The target was a DUF2283 domain-containing protein.

Target sequence: MEISYDKDADALYIEFRKGTFARNKKLDDHTIFDLDSDGNLLGIELLNVSRRIPRDSISKVSVRNISLVTEN

Starting antibody Fv (VH and VL, each numbered sequentially): VH: QVQLQESGPGLVAPSQSLSITCTVSGFSLTYYEVNWVRQPPGKGLEWLGMITDNGDTHYNSALKSRLSISKDNSKSQVFLKMNSLHTDDTARYYCARGRFMSRAYWGQGTTLTVSS VL: DIVLTQSPASLSASVGETVTITCRASGNIDDFLAWYQQKQGKSPQLLVYYGSNLADGVPSRFSGSGSGTQYSLKINSLQPDDFGSYYCQHLYEVPFTFGGGTKLEIK

The two are predicted to dock like this:
Amino acid sequence: MEISYDKDADALYIEFRKGTFARNKKLDDHTIFDLDSDGNLLGIELLNVSRRIPRDSISKVSVRNISLVTEN
Amino acid sequence: QVQLQESGPGLVAPSQSLSITCTVSGFSLTYYEVNWVRQPPGKGLEWLGMITDNGDTHYNSALKSRLSISKDNSKSQVFLKMNSLHTDDTARYYCARGRFMSRAYWGQGTTLTVSS
Amino acid sequence: DIVLTQSPASLSASVGETVTITCRASGNIDDFLAWYQQKQGKSPQLLVYYGSNLADGVPSRFSGSGSGTQYSLKINSLQPDDFGSYYCQHLYEVPFTFGGGTKLEIK
């Protein structure tokens, strides 16, 4: 999973997987889903980020409650 | 500073192939998509295709059999190839950067004339 | 493929007038529409993207509106610099087709 912020567009992209883009889906005026031809979610585009998300939250990421597979 | 510049042969005979290069600066091809658009003299804009940041390509449905888009990320270059040229392919060819529903940066375009 | 039909194809207007250009899609494009201005001999310039967002440096006398299959570009108080051609483009799904264009001429 890759997260990127574009200062010029004031937009943040969350990429969940690589895949072949087919279409966009609007959630609201500032949230867009990128989908493949089967409707699988490739990523999320967040617009107008600086006015909706605190700057500390953009620069800091915490991942919790994830099950990890450990080889023994 | 974001810049795109198209370069091509200018004049090509019918049935030959076209190769146009879009050279970019001020941004990475690994993060932005590049779109190709053409405009015949006195006519409207026609979307030809695009190459995404991860290298996937999409084409105009009517031209798909004759088009190929590729890129070289390390050279900051995107290539448009078109086979089996017709006089109807005479147009100005543009490349444009896209991301986040925005196509704000365009090259100046390069003119292709297809004539005997 | 989604087809965009622009109307009118050409329009004559005077400085200071307000004009509206329409773009109709053959299917729902869910506000994924952009508007471009192109002056004679120049590259297209982005005016409006993703519904009603103005591109950087675009005067507020330009506005985009619409939903579903019906979209409009409105230009209030026309200035001499506004004469030229206007195109819509959808970005809903590939291929990202353009409308046929609208030529705006001084009356």
């Amino acid at each position: 999973m890759e997260i990127s912020y574009d200062k010029d567009a004031d937009a943040l992209y969350i990429e969940f997987r690589k895949g072949t883009f087919a279409r966009n889906k609007k959630l609201d005026d500032h949230t867009i889903f990128d989908l493949d031809s089967d409707g699988n979610l490739l990523g999320i585009e967040l617009l107008n980020v600086s006015r909706r998300i605190p700057r500390d939250s953009i620069s800091k990421v915490s991942v919790r409650n994830i099950s990890l597979v450990t080889e023994n | 500073q974001v810049q795109l510049q198209e370069s091509g042969p200018g004049l090509v005979a019918p049935s030959q192939s076209l190769s146009i290069t879009c050279t970019v600066s001020g941004f990475s091809l690994t993060y932005y998509e590049v779109n190709w658009v053409r405009q015949p003299p006195g006519k409207g804009l026609e979307w030809l295709g695009m190459i995404t940041d991860n290298g996937d390509t999409h084409y105009n449905s009517a031209l798909k059999s004759r088009l190929s888009i590729s890129k070289d990320n390390s050279k900051s270059q995107v290539f448009l190839k078109m086979n089996s040229l017709h006089t109807d392919d005479t147009a100005r060819y543009y490349c444009a950067r896209g991301r986040f529903m925005s196509r704000a940066y365009w090259g100046q375009g390069t003119t292709l004339t297809v004539s005997s | 493929d989604i087809v965009l039909t622009q109307s009118p194809a050409s329009l004559s207007a005077s400085v200071g007038e307000t004009v509206t250009i329409t773009c109709r899609a053959s299917g729902n494009i869910d506000d994924f529409l952009a508007w471009y201005q192109q002056k004679q001999g120049k590259s297209p310039q982005l005016l409006v993207y993703y519904g009603s967002n103005l591109a950087d440096g675009v005067p507020s006398r330009f506005s985009g509106s619409g939903s579903g299959t019906q979209y409009s570009l409105k230009i209030n108080s026309l200035q001499p610099d506004d004469f030229g051609s206007y195109y819509c483009q959808h970005l809903y799904e590939v291929p990202f087709t353009f409308g046929g264009g609208t030529k705006l001429e001084i009356k």

All structures and binding effects described here were computed rather than measured, and may be mistaken.

## Step 1: VH 58, VH 100 and VL 32

With VH H58I, VH F100M and VL F32E, predicted affinity fell sharply, and the starting design remained the parent. In that design, VH H58 hydrogen-bonded to the backbone of target F21, VH F100 lay against target D6, A11, L12, Y13, E45 and L47, and VL F32 covered target N24, K25, K26 and I32. The variant could not be placed reliably. Losing a hydrogen bond and two aromatic surfaces together was probably too much.

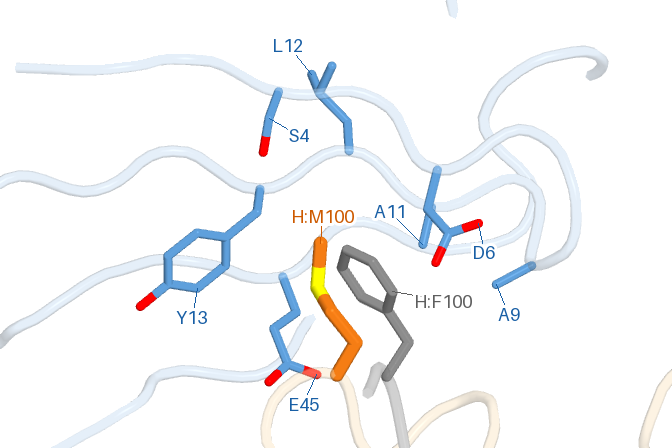
VH F100M near target A11, L12, Y13 and E45, with the old side chain gray, the new one orange and the target's residues blue. Only one of the repeated predictions is pictured each time, with dashes for its possible hydrogen bonds; only those that persist from model to model count as bonds in the text.

## Step 2: VH 99, VL 31 and VL 32

VH R99E, VL D31N and VL F32L came out far behind in the prediction, again without a dependable structure. VL D31 had formed a salt bridge with target K26, which a neutral asparagine could not maintain. VH R99 had only grazed target S4 and Y13, but reversing its charge may have been costly against an acidic target.

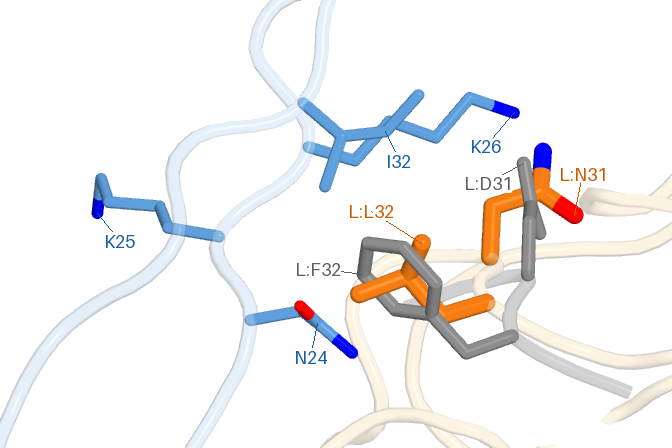
VL F32L and D31N beside target N24, K25, K26 and I32.

## Step 3: VL 32, 91 and 96

The combination of VL F32L, L91I and F96Y was computed to be favorable and became the parent. The smaller VL L32 kept contact with target N24 and K26 but gave up K25 and I32, so a ring was evidently dispensable here. VL I91 preserved the backbone hydrogen bond to target N24, and VL Y96 still met target F21. Nearby, VL Y50 traded a hydrogen bond with target D28 for one with K26. These contacts did not single out a source of the gain.

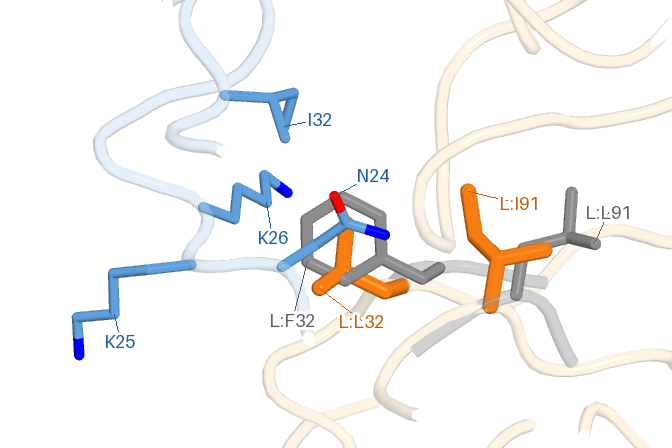
VL F32L and L91I with target N24, K25, K26 and I32.

## Step 4: VH 100, VL 30 and VL 53

Predicted affinity was much lower with VH F100W, VL D30Y and VL N53K. The tryptophan gained a hydrogen bond to target D6 but left L12, while VH R97 lost its salt bridge to target D6. VL Y30 surrendered the aspartate's salt bridge with target K25, and VL K53 formed one with target D29. The new polar contacts apparently did not repay those displaced.

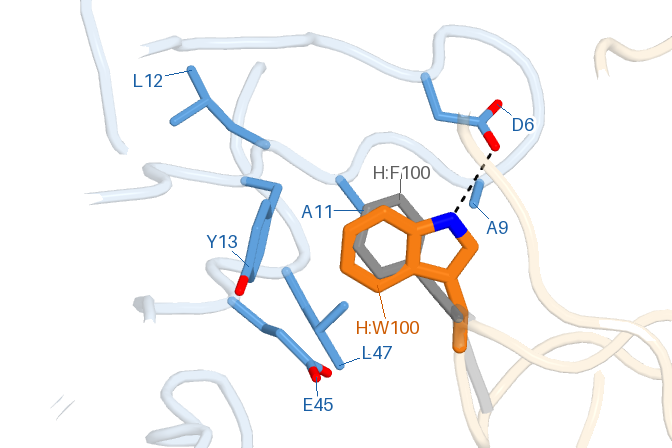
VH F100W among target D6, A9, A11, L12, Y13, E45 and L47.

## Step 5: VH 105, VL 50 and VL 92

VH Y105A, VL Y50W and VL Y92W were computed to be strongly unfavorable. The alanine removed only a glancing contact with target D8. Both tryptophans kept their backbone hydrogen bonds and reached further, VL W50 to target D29 and H30, and VL W92 to target R23. However, VH F100 drew away from target D6 and VL Y96 from target F21, suggesting that the added bulk disturbed the fit elsewhere.

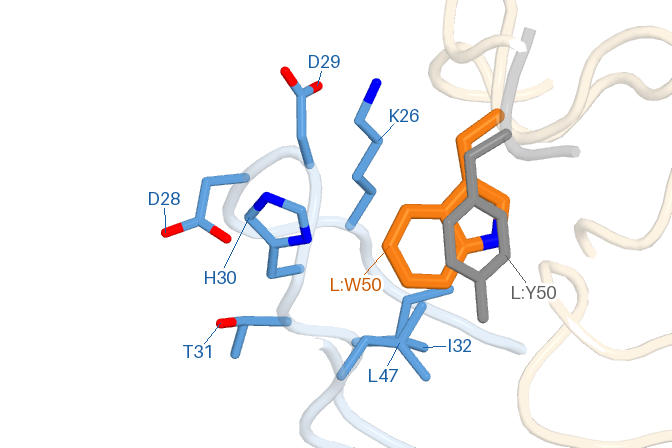
VL Y50W with target K26, D29, H30, I32 and L47.

## Step 6: VH 33

A single replacement, VH E33F, came out ahead in the prediction and was carried forward. The glutamate in CDR-H1 had made no lasting contact, whereas the phenylalanine settled against target F21 as VL Y96 lost touch with it. Exchanging an unpaired charge for a nonpolar ring probably suited this aromatic neighbor.

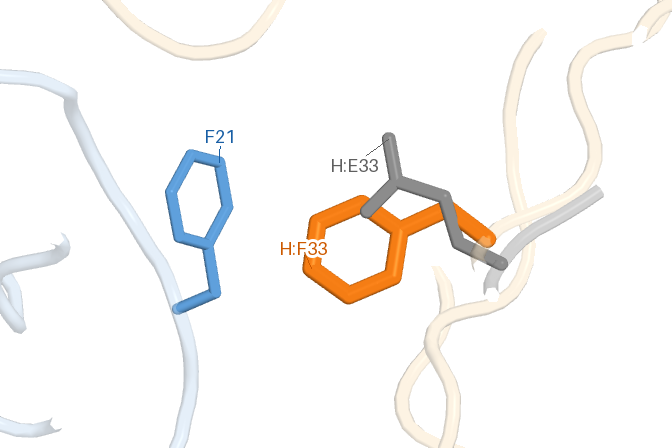
VH E33F next to target F21.

## Step 7: VH 100 and VL 30

VH F100Y with VL D30Q left predicted affinity about the same, and the parent was kept. The tyrosine held target D6, A11, E45 and L47 but released A9, L12 and Y13. The glutamine gave up the salt bridge to target K25. These losses did not explain the neutral outcome, though they suggested that the bridge was not essential.

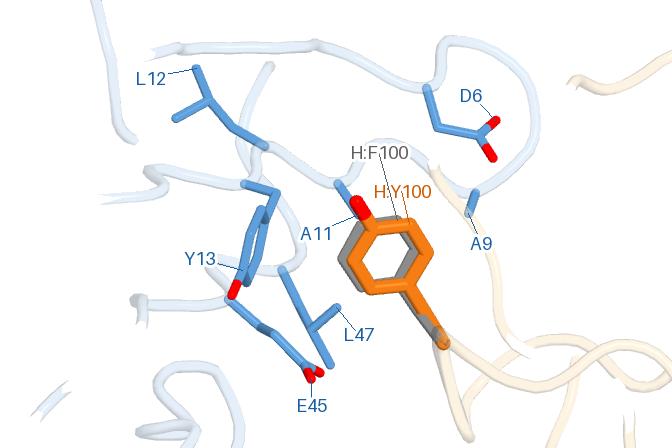
VH F100Y near target D6, A11, L12, Y13, E45 and L47.

## Step 8: VH 31

VH Y31F came out level in the prediction and was not adopted. Without its hydroxyl, the ring lost a hydrogen bond to target E2 and rested on target S4 and Y13. That new packing may have been offset by the lost bond and by VH R99 losing its salt bridge to target E45.

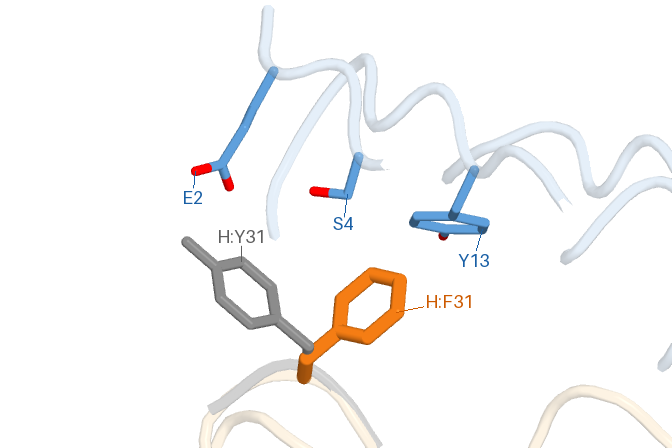
VH Y31F with target E2, S4 and Y13.

## Step 9: VH 100 and VL 49

Predicted affinity fell steeply with VH F100W and the framework replacement VL Y49F. Although VL F49 moved closer to target L47, the tryptophan retained only target Y13 and E45 from the broad patch the phenylalanine had covered. VH R99 also switched its salt bridge from target E45 to E15. As in step 4, the larger ring seemed to fit poorly, though it was never tested alone.

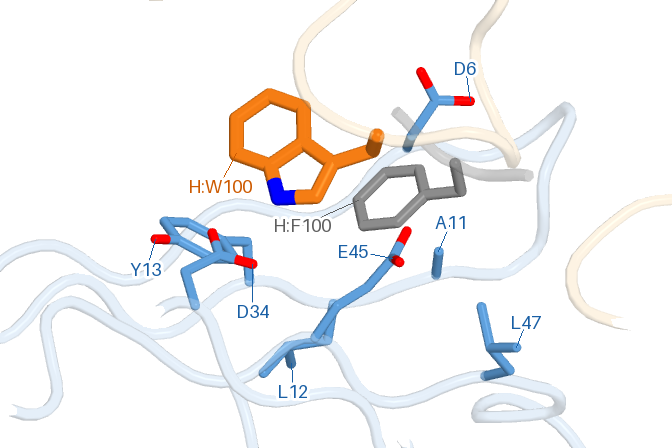
VH F100W with target A11, L12, Y13, E45 and L47.

## Step 10: VH 31 and 102

When VH Y31F was paired with VH S102P, predicted affinity rose, and the pair entered the parent. VH F31 gave up the hydrogen bond to target E2 and spread across target S4, D6, A11, L12 and Y13, taking over D6 and Y13 from VH F100. Where the serine had merely brushed target A9 and L47, the proline sat against L47, and VH R103 gained a hydrogen bond to the backbone of target A9.

Since VH Y31F alone had been neutral, the gain required the proline, by itself or in partnership. It may have stiffened CDR-H3 in a shape that made room for VH F31.

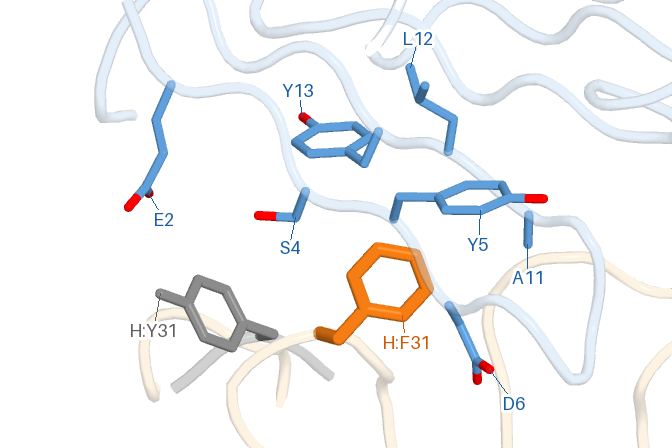
VH Y31F with target E2, S4, D6, A11, L12 and Y13.

## Step 11: VH 33, VH 100 and VL 32

VH F33G, VH F100P and VL L32F put the design far behind in the prediction. The glycine abandoned target F21, the proline lost target L12, E45 and L47, and VH F31 slipped off target S4, D6 and A11. VL F32 recovered its original contacts, but these apparently could not make up for removing two VH rings.

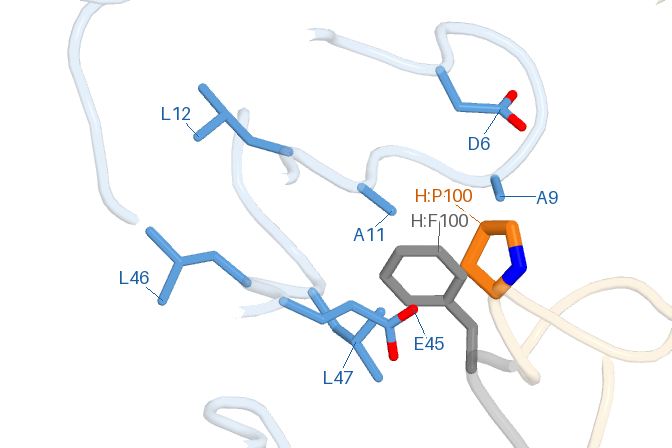
VH F100P near target D6, A9, A11, L12, E45 and L47.

## Step 12: VH 31, VL 32 and VL 53

The set VH F31Y, VL L32I and VL N53K was computed to be highly unfavorable. VL I32 touched the same residues as the leucine, and VL K53 exchanged a hydrogen bond with target D29 for a salt bridge. The larger change was at VH 31, where the tyrosine only skimmed target E2 and S4. Its hydroxyl may have been hard to bury where the phenylalanine now lay. VH R99 also lost its hold on target E45.

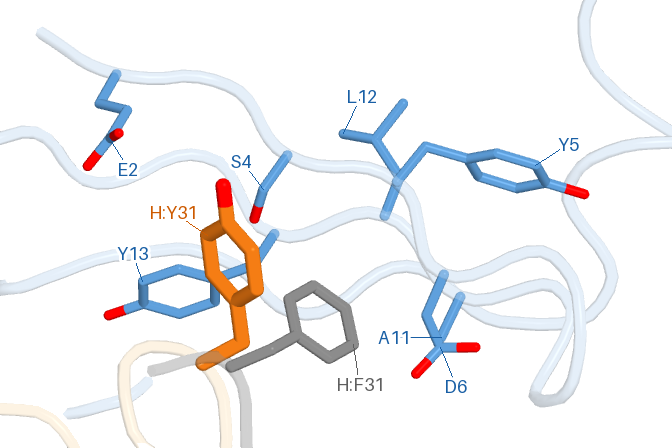
VH F31Y with target E2, S4, D6, A11, L12 and Y13.

## Step 13: VH 99

On its own, VH R99V made predicted affinity fall drastically. In the parent, this CDR-H3 arginine lay along target Y13 and E45 and formed salt bridges with target D34 and E45. Valine offered neither the reach nor the charge, and no trustworthy binding arrangement emerged.

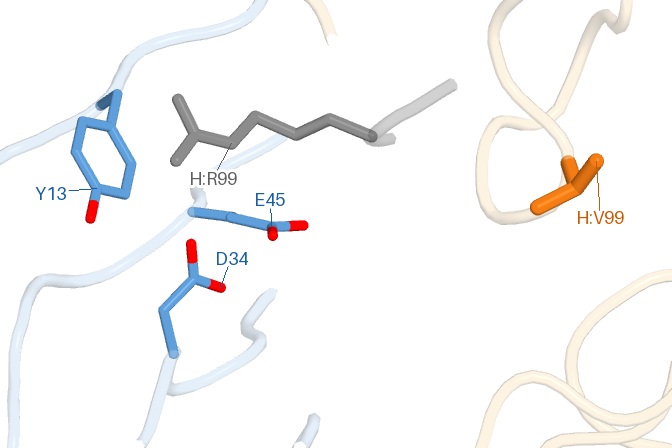
VH R99V, with the variant overlaid on the parent's pose, near target Y13, D34 and E45.

## Step 14: VH 33, 54 and 102

With VH F33Y, N54Y and P102R, predicted affinity was far lower. VH Y54 reached target E15 and K18, hydrogen-bonding to E15, where the asparagine had hardly engaged the target. But VH Y33 loosened from target F21, VH R102 left target L47, and VH F31 lost target D6, A11 and L12. The new contacts probably counted for less than the packing lost.

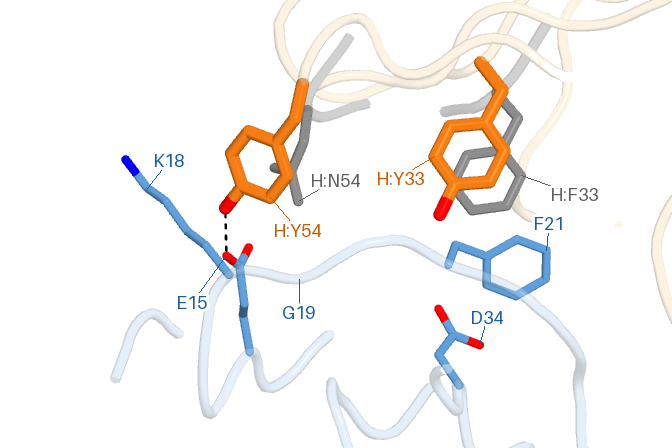
VH N54Y and F33Y with target E15, K18, G19, F21 and D34.

## Step 15: VH 31 and 58

VH F31Q and H58V came out behind in the prediction. The glutamine made only faint contact with target S4 and Y5 in place of the ring's broad coverage, and the valine could not reproduce the histidine's hydrogen bond to the backbone of target F21. Either loss could have been responsible.

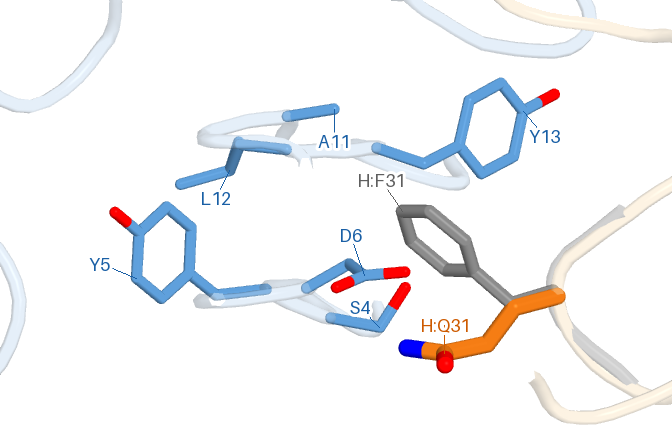
VH F31Q near target S4, Y5, D6, A11, L12 and Y13.

## Step 16: VH 102

Predicted affinity fell with VH P102I. Although also nonpolar, the isoleucine lost target L47 and only grazed target A9, while VH F31 withdrew from target D6, A11 and L12. Serine, arginine and isoleucine at VH 102 had all coincided with a less engaged VH F31, which suggested that proline mattered through loop shape.

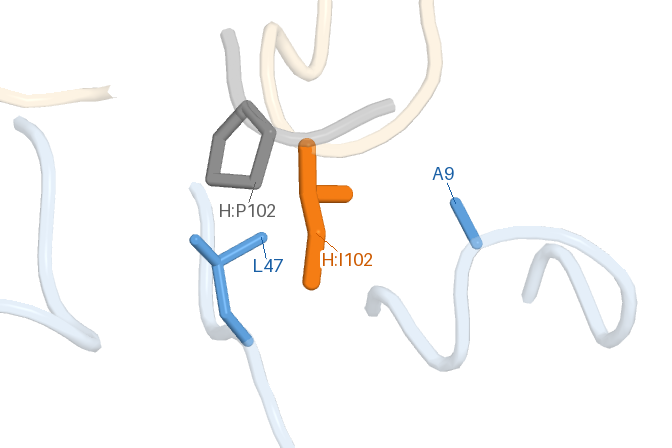
VH P102I with target A9 and L47.

## Step 17: VH 99

VH R99Y was computed to be very unfavorable. The tyrosine still lay against target Y13 and E45 and hydrogen-bonded to target D34, but both salt bridges disappeared, and VH F31 again lost target D6, A11 and L12. Together with the valine and glutamate variants, this implied that the site needed a positive charge as well as length.

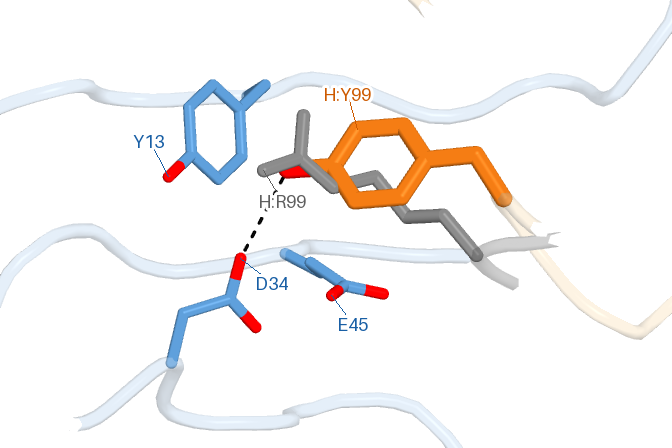
VH R99Y with target Y13, D34 and E45.

## Step 18: VH 100

With VH F100Y alone, predicted affinity was lower. The tyrosine kept target A11, E45 and L47 and exchanged L12 for A9, while VH F31 lost target S4, D6 and A11. The same replacement had been part of a neutral pair in step 7, so the hydroxyl may have become a liability only once VH F31 shared this surface.

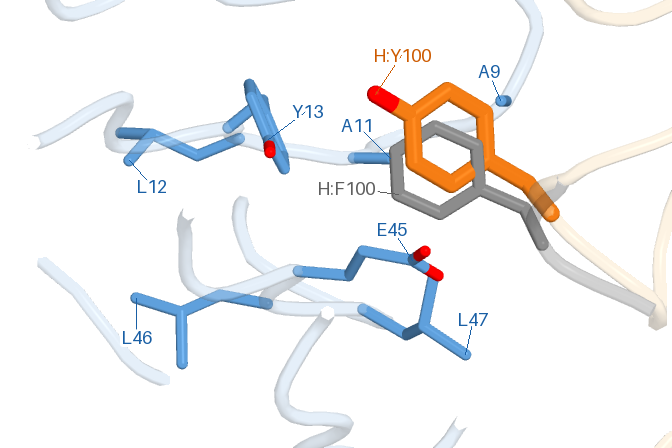
VH F100Y with target A9, A11, L12, Y13, E45 and L47.

## The resulting design

The best design was the parent from step 10, carrying VH Y31F, E33F and S102P and VL F32L, L91I and F96Y. It came out far ahead of the start in the prediction, with a confidently modelled interface.

Final sequence: VH: QVQLQESGPGLVAPSQSLSITCTVSGFSLTFYFVNWVRQPPGKGLEWLGMITDNGDTHYNSALKSRLSISKDNSKSQVFLKMNSLHTDDTARYYCARGRFMPRAYWGQGTTLTVSS VL: DIVLTQSPASLSASVGETVTITCRASGNIDDLLAWYQQKQGKSPQLLVYYGSNLADGVPSRFSGSGSGTQYSLKINSLQPDDFGSYYCQHIYEVPYTFGGGTKLEIK

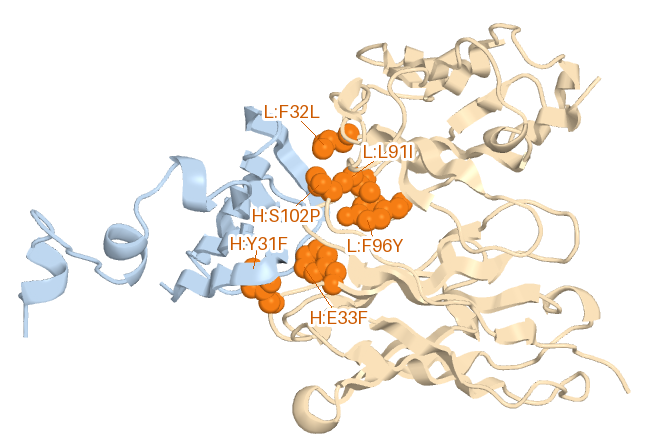
The whole final complex, with the target pale blue, the binder pale orange and the side chains that differ from the start as orange spheres.

The predictions favored phenylalanines at VH 31 and VH 100 over the target strands bearing A11, L12, Y13 and L47, supported by proline at VH 102. They favored arginine at VH 99 to pair with target D34 and E45, and phenylalanine at VH 33 against target F21, whose backbone was held by VH H58. VL 91, 92 and 94 made backbone hydrogen bonds with target N24 and A22, and leucine sufficed at VL 32.

The changes to avoid, by these predictions, were removing the charge at VH 99, replacing the proline at VH 102, and adding a hydroxyl at VH 100 once VH F31 was seated. Tryptophan at VH 100, polar side chains at VH 31 in the final setting, and lysine at VL 53 also looked unpromising, though they were judged only in combinations. New contacts repeatedly failed to raise predicted affinity when the central packing loosened.